Changes to a minibinder for a glutamate ligase domain-containing protein

The target is a glutamate ligase domain-containing protein from Bacillales.

Target sequence: MAQLQMTGMRMEKVESEAGFTIINDAWNASPVSVRAAIETFEELQGYNRKFLVLGDMLELGELEKQFHREIGESINPDKVDYLFTLGELAKEMAIEATKKFKNTDRVKAFQHKKEAIQEIRKIIRSQDILLVKGSRGMQLEEIVWELS

Starting minibinder sequence: EREREREKVAEIIEVVEELLFYFFLIQIDADERGGDGEEREERNEEFLKAIERILFRKIKELSQ

Folding the sequences together gives this model.
Amino acid sequence: MAQLQMTGMRMEKVESEAGFTIINDAWNASPVSVRAAIETFEELQGYNRKFLVLGDMLELGELEKQFHREIGESINPDKVDYLFTLGELAKEMAIEATKKFKNTDRVKAFQHKKEAIQEIRKIIRSQDILLVKGSRGMQLEEIVWELS
Amino acid sequence: EREREREKVAEIIEVVEELLFYFFLIQIDADERGGDGEEREERNEEFLKAIERILFRKIKELSQ
Repeated sequence: MAQLQMTGMRMEKVESEAGFTIINDAWNASPVSVRAAIETFEELQGYNRKFLVLGDMLELGELEKQFHREIGESINPDKVDYLFTLGELAKEMAIEATKKFKNTDRVKAFQHKKEAIQEIRKIIRSQDILLVKGSRGMQLEEIVWELS
Repeated sequence: EREREREKVAEIIEVVEELLFYFFLIQIDADERGGDGEEREERNEEFLKAIERILFRKIKELSQ
């Protein structure tokens, strides 16, 4: 008998038909939760390339841009291969990350999920892993659905 | 003061729960993608060490 999925167990792992792994963590996003997710993701072993897909962190108040810039600054370009952002606030993450990633092809900011999905499909391969995270209002689970 | 300490403990527990999900649902549950059980055990051990470092860093930050 299947047990009910609890709200606190929101993460799910999806194995795509193409052989890459998707971590769907698109339930909420705060600076603390996003930092923890990124640091843990950076340490995963046994995958080829690592893709971060990050959306806006909503309802953070007057310091919202600073919070997004700090996330972007924290991402380690030696442990994350690609960063794709969705939304105006998450664009601040991409701008800051570009300072450390040195190759602008590894960091791209998008306003529309369809464009991000198209770019991911061109690049992602079997054995890669992708983390999708952002505020619930960003509905980033749509990216997980389309890439599955 | 007491209430703030409770908030710090709750945050640590939340981080631990998230780290355990990554370990059991992502790292351990991952299909072997080349290599044998010894290689998988080494990868899992390395990831567990990394999780430990992340947790200790968070505890240190909260102990301030």

However plausible they look, the structures and binding effects described here are computed, and none has been measured.

The first design combines I26Y, Q27G and A50G. In the binder's first helix, Ile26 lies against the target's Lys13, Ile23, Leu44 and Tyr47, and Gln27 hydrogen-bonds to the backbone of target Gln45; in the second helix, Ala50 meets target Glu43. The result is a large predicted loss, with no reliable placement of the binder. The tyrosine may crowd its site, and the glycines may weaken both helices.

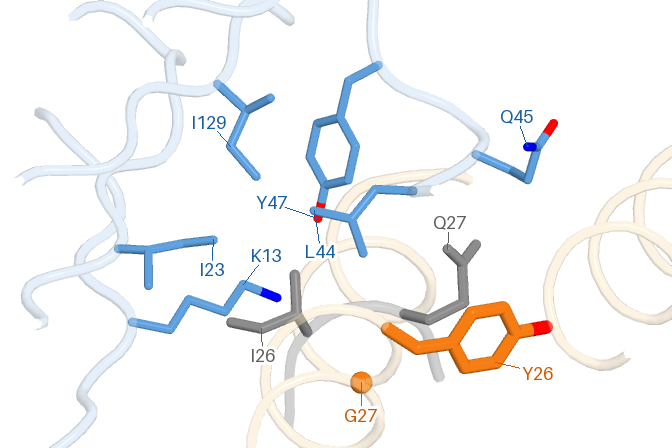
I26Y and Q27G are overlaid on the earlier pose near target Ile23, Leu44, Gln45 and Tyr47, with old side chains gray, new ones orange and target residues blue. Dashes in these pictures mark polar contacts in a single prediction; the text counts only contacts that most of the models share.

R33A removes a first-helix arginine that forms a salt bridge with target Glu15 and a hydrogen bond with target Gln127. Predicted binding is essentially unchanged. The alanine makes no lasting contact, so those polar links apparently add little.

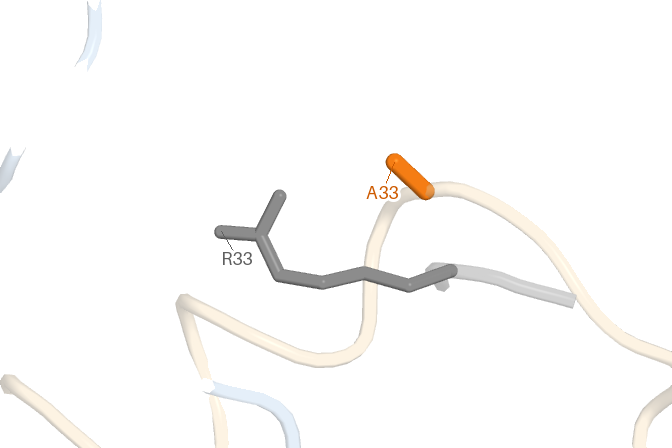
R33A is shown with the old binder overlaid on the new pose and no target residue near enough to draw.

R43M replaces a second-helix arginine that rests against target Gln45. This design underperforms in silico, and its pose is uncertain. A charged side chain may suit this polar loop better than a greasy one.

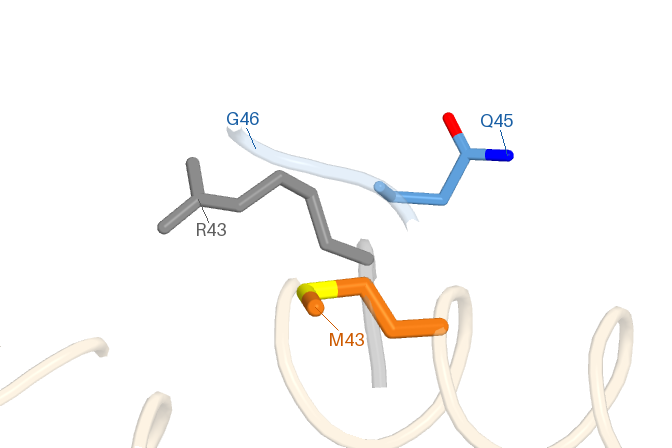
R43M is shown beside target Gln45 and Gly46.

R33Q puts a neutral amide in place of the arginine that reaches target Glu15 and Gln127. The prediction stays about level. Like alanine, glutamine finds no steady partner, again suggesting that the arginine is dispensable here.

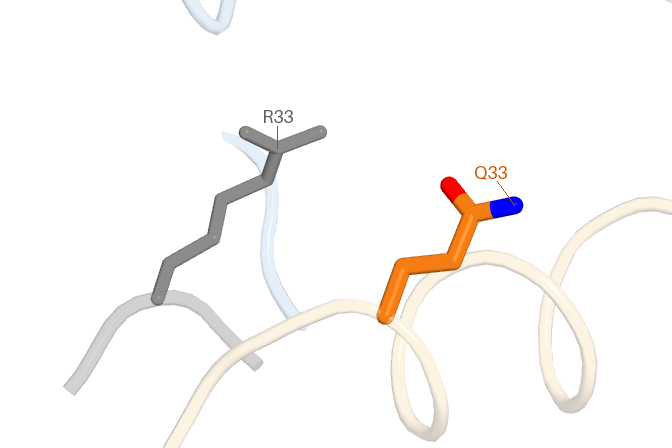
R33Q is shown with the old binder overlaid on the new pose and no target residue within drawing range.

E18T, F21D and Y22M come together in the first helix. Binder Glu18 touches target Ala36 and sits near the like-charged Asp25, Phe21 touches target Met11, and Tyr22 covers target Ile23, Thr40, Phe41 and Leu44. In silico, the design ties with the running best. Thr18 meets target Ala36 and Ala37, Asp21 stays by Met11, and Met22 reaches Met11, Ile23 and Thr40. Binder Leu25 gains contacts while Leu19 and Ile26 lose some, so helpful and harmful effects may cancel.

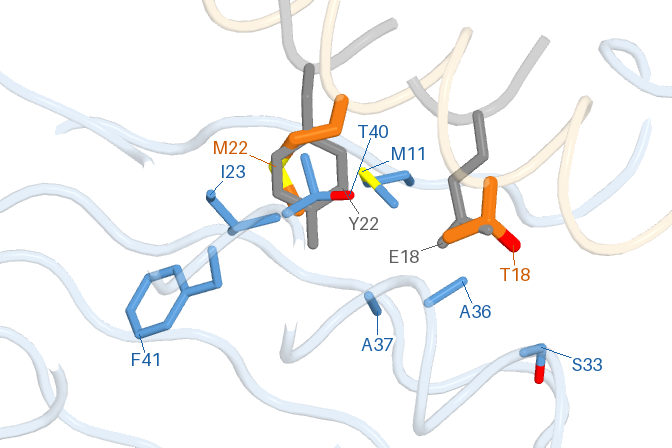
Y22M and E18T are shown among target Met11, Ile23, Ala36, Ala37, Thr40 and Phe41.

The next design makes L19R, R43P and K58R. Binder Leu19 leans on target Thr40, Arg43 on target Gln45, and Lys58, in the second helix, just grazes target Val32. A large predicted loss follows, and no dependable pose emerges. A charge in place of leucine and a proline in a helix are both plausible causes.

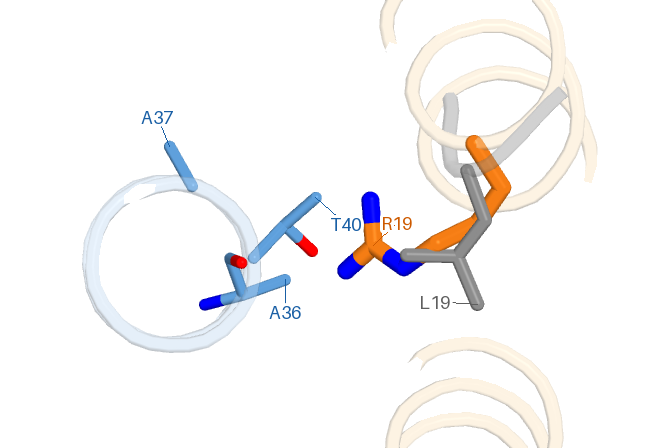
L19R is shown near target Ala36, Ala37 and Thr40.

L25G, I26E and A30E all alter the first helix. Binder Leu25 brushes target Lys13, Ile26 occupies the patch around target Ile23, Leu44 and Tyr47, and Ala30 touches that same tyrosine. The design underperforms badly in silico and cannot be placed with confidence. Burying a carboxylate at position 26 would probably be costly, though the other changes may share the blame.

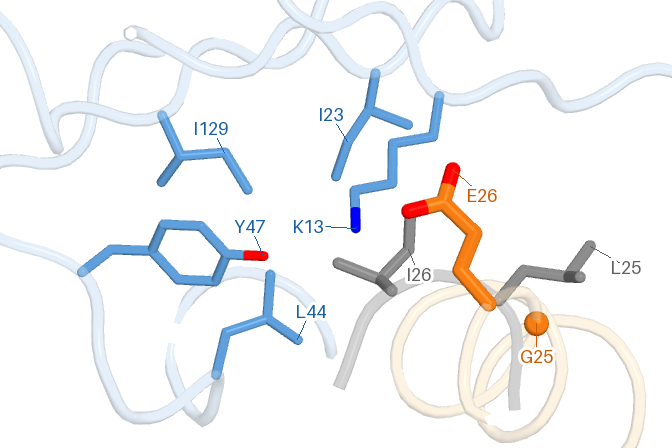
I26E and L25G are overlaid on the earlier pose near target Lys13, Ile23, Leu44 and Tyr47.

F21D alone exchanges the ring that touches target Met11 for a small acid. The predicted loss is large, and the pose is unresolved. Aspartate likely makes a poor partner for methionine, so its earlier tolerance seems to depend on E18T, Y22M or both.

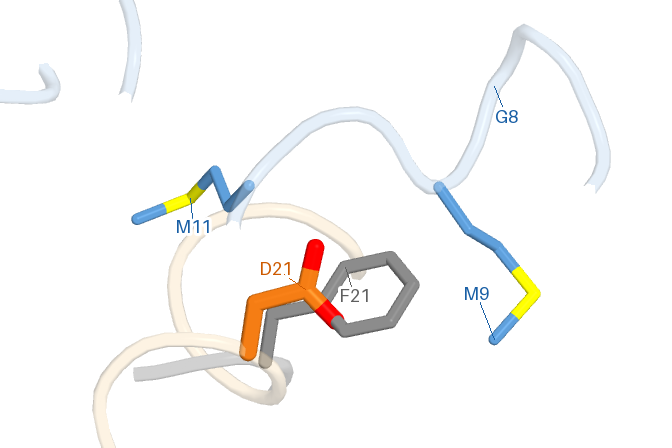
F21D is overlaid on the earlier pose beside target Gly8, Met9 and Met11.

L25V, G37K and L55F are tried together. Binder Leu25 has only a glancing contact with target Lys13, while Gly37 and Leu55, in the second helix, have no steady target partner. This design outperforms the start in silico and becomes the running best, carrying all three changes forward. Val25 settles against target Lys13, as does binder Phe21, and binder Glu18 reaches target Met11, although binder Glu11 leaves target Val32. Lys37 and Phe55 make no lasting target contact. Closer packing or a steadier binder fold could explain the gain, but no one change can be credited.

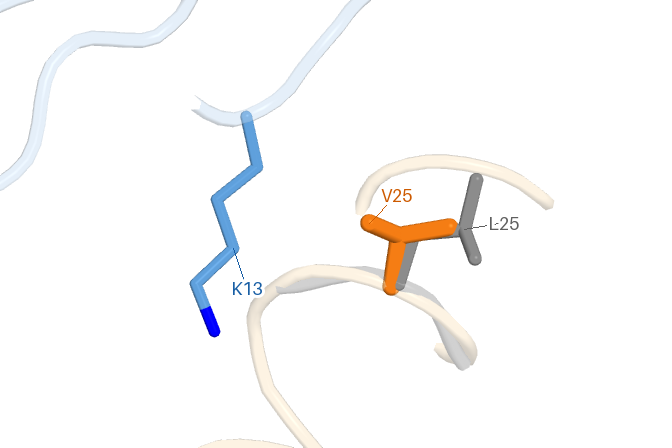
L25V is shown next to target Lys13.

Y22I shrinks the binder side chain that spans target Ile23, Thr40, Phe41 and Leu44. It brings a large predicted gain and joins the running best. Ile22 sits against target Ala37 and Thr40, and the pose shifts. Binder Glu14 now hydrogen-bonds to target Ser30, Glu11 returns to target Val32, and Glu18 trades target Met11 for Ala36, while Phe21 and Ile26 leave target Lys13. The compact side chain probably lets the helix seat itself better than the tyrosine allows.

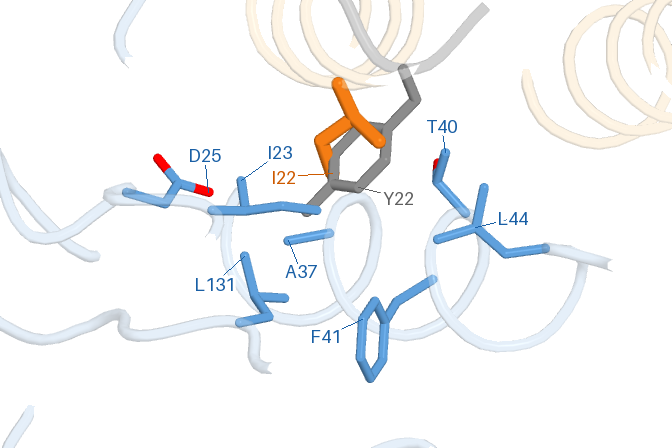
Y22I is shown among target Ile23, Ala37, Thr40, Phe41 and Leu44.

E18T is now made alone. In the running best, binder Glu18 touches target Ala36 and Ala37 and forms a salt bridge with target Lys133, despite the nearby Asp25. The outcome is a large predicted loss. Thr18 contacts target Met11 and Ala37 but cannot supply the salt bridge. The pose moves, separating binder Glu14 from target Ser30 and binder Phe21 from target Ile23 and Asp25. The starting pose lacks that bridge, which may help explain why threonine is tolerated in the earlier combination.

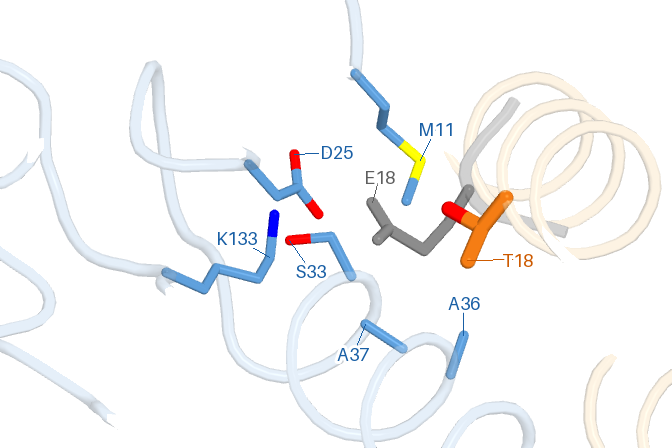
E18T is shown with target Met11, Asp25, Ala36, Ala37 and Lys133.

F21Q replaces a binder ring that now lies across target Met11, Ile23, Asn24 and Asp25. The design falls far below the running best in silico. Gln21 touches target Met9 and Met11 and hydrogen-bonds to the Met11 backbone, but gives up the ring's other partners; binder Asp29 also loses target Thr21. The new hydrogen bond apparently cannot make up for broad nonpolar contact.

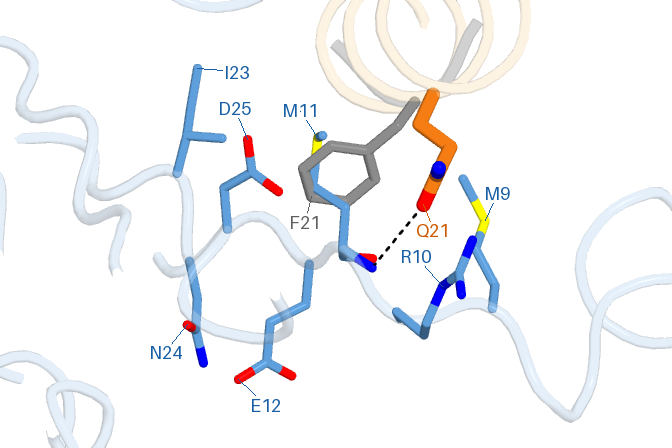
F21Q is shown near target Met9, Met11, Ile23, Asn24 and Asp25.

F21D is then applied to this running best, removing the same ring from target Met11, Ile23, Asn24 and Asp25. Again there is a large predicted loss, with no trustworthy pose. Besides covering less surface, aspartate could be repelled by target Asp25.

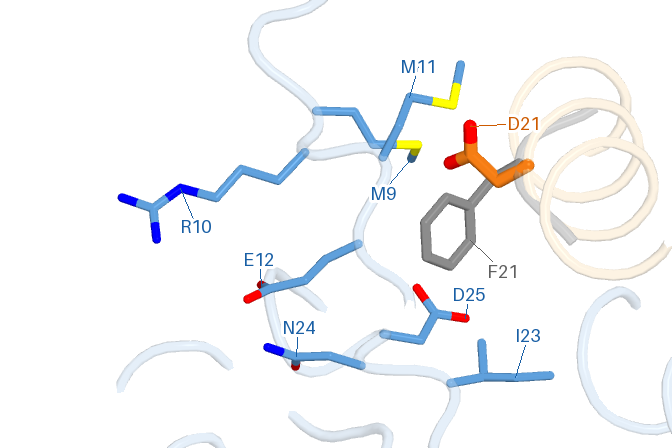
F21D is overlaid on the earlier pose near target Met11, Ile23, Asn24 and Asp25.

E11Q neutralizes a first-helix glutamate that touches target Val32. A predicted gain results, and the change is kept in the running best. Gln11 retains the contact, while binder Val15 loses target Ala36. A neutral amide may sit more comfortably beside valine, but the contacts alone do not explain the gain.

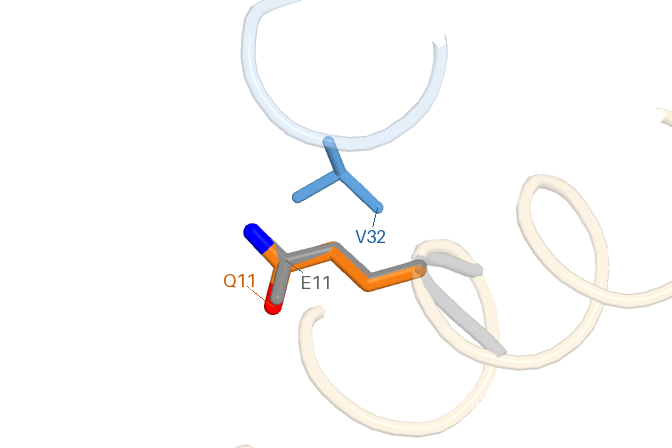
E11Q is shown beside target Val32.

R43M, F47L and K58F alter the second helix. Binder Arg43 touches target Gln45 and Gly46, Phe47 rests on target Thr40 and Leu44, and Lys58 now forms a salt bridge with target Glu39. In silico, this design underperforms by a wide margin. Met43 keeps only Gln45, and Leu47 meets target Glu43 in place of the ring's partners. Phe58 spreads over target Val32, Arg35, Ala36 and Glu39 without the salt bridge. Binder Glu61 pairs with target Arg35, but Asp29 and Arg33 lose hydrogen bonds. R43M is already unfavorable alone in the starting design and may contribute; the other two changes are not isolated.

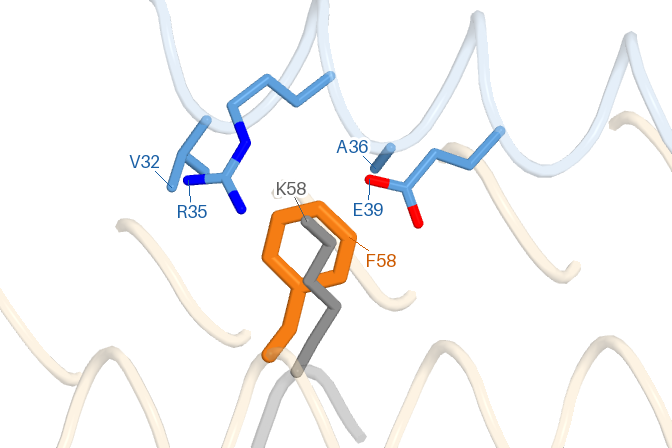
K58F is shown against target Val32, Arg35, Ala36 and Glu39.

I28E adds an acid to the first helix, where Ile28 only skims target Lys13. The predicted loss is large. Glu28 also just skims the lysine, forming no salt bridge, while neighboring binder Asp29 loses target Thr21 and Tyr47. Another negative charge near binder Asp29 and Glu32 may disturb this end of the helix, or the isoleucine may support the binder's own fold.

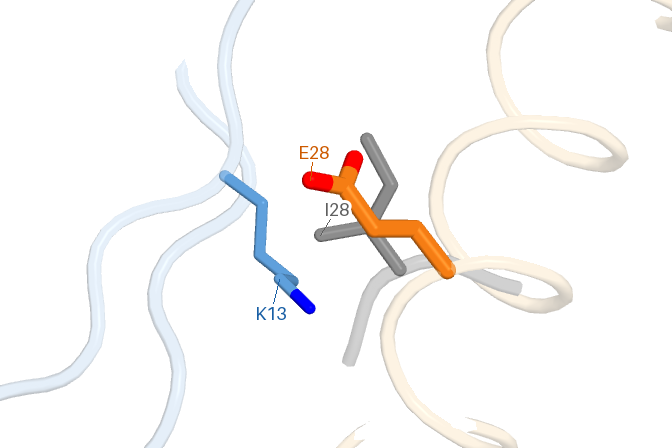
I28E is shown near target Lys13.

The best design overall carries E11Q, Y22I, L25V, G37K and L55F. It far outperforms the start in silico, and its interface is predicted with confidence.

Final minibinder sequence: EREREREKVAQIIEVVEELLFIFFVIQIDADERGGDKEEREERNEEFLKAIERIFFRKIKELSQ

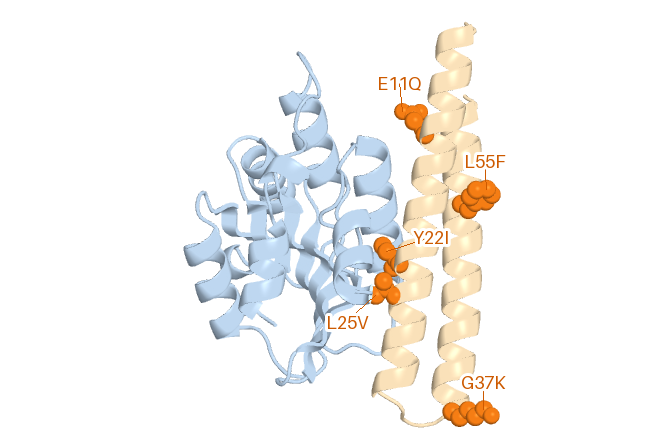
The final complex shows the target in pale blue and the binder in pale orange, with side chains that differ from the start as orange spheres.

For this target, the predictions favor a nonpolar center on the binder's first helix: a ring at 21 over target Met11 and Ile23, and a compact isoleucine at 22 against target Ala37 and Thr40. Binder Leu19, Val25, Ile26 and Phe47 extend that surface across target Thr40, Ile23, Leu44 and Tyr47, though they are varied only in combinations.

Around the center, the predictions favor glutamate at binder position 18 to reach target Lys133, neutral glutamine at 11 beside target Val32, and arginine over methionine at 43 by target Gln45. The modelled interface also pairs binder Glu14 with target Ser30, Asp29 and Glu32 with target Lys13, and Arg57 and Lys58 with target Glu39, although none is tested alone. Binder position 33 tolerates alanine or glutamine, at least in the starting design. The predictions argue against a polar replacement at 21, a bulky tyrosine at 22, threonine at 18 once the salt bridge exists, and glutamate at 28. Combinations that put glycine or proline into the helices and bulk or charge into the nonpolar center also fare poorly in silico.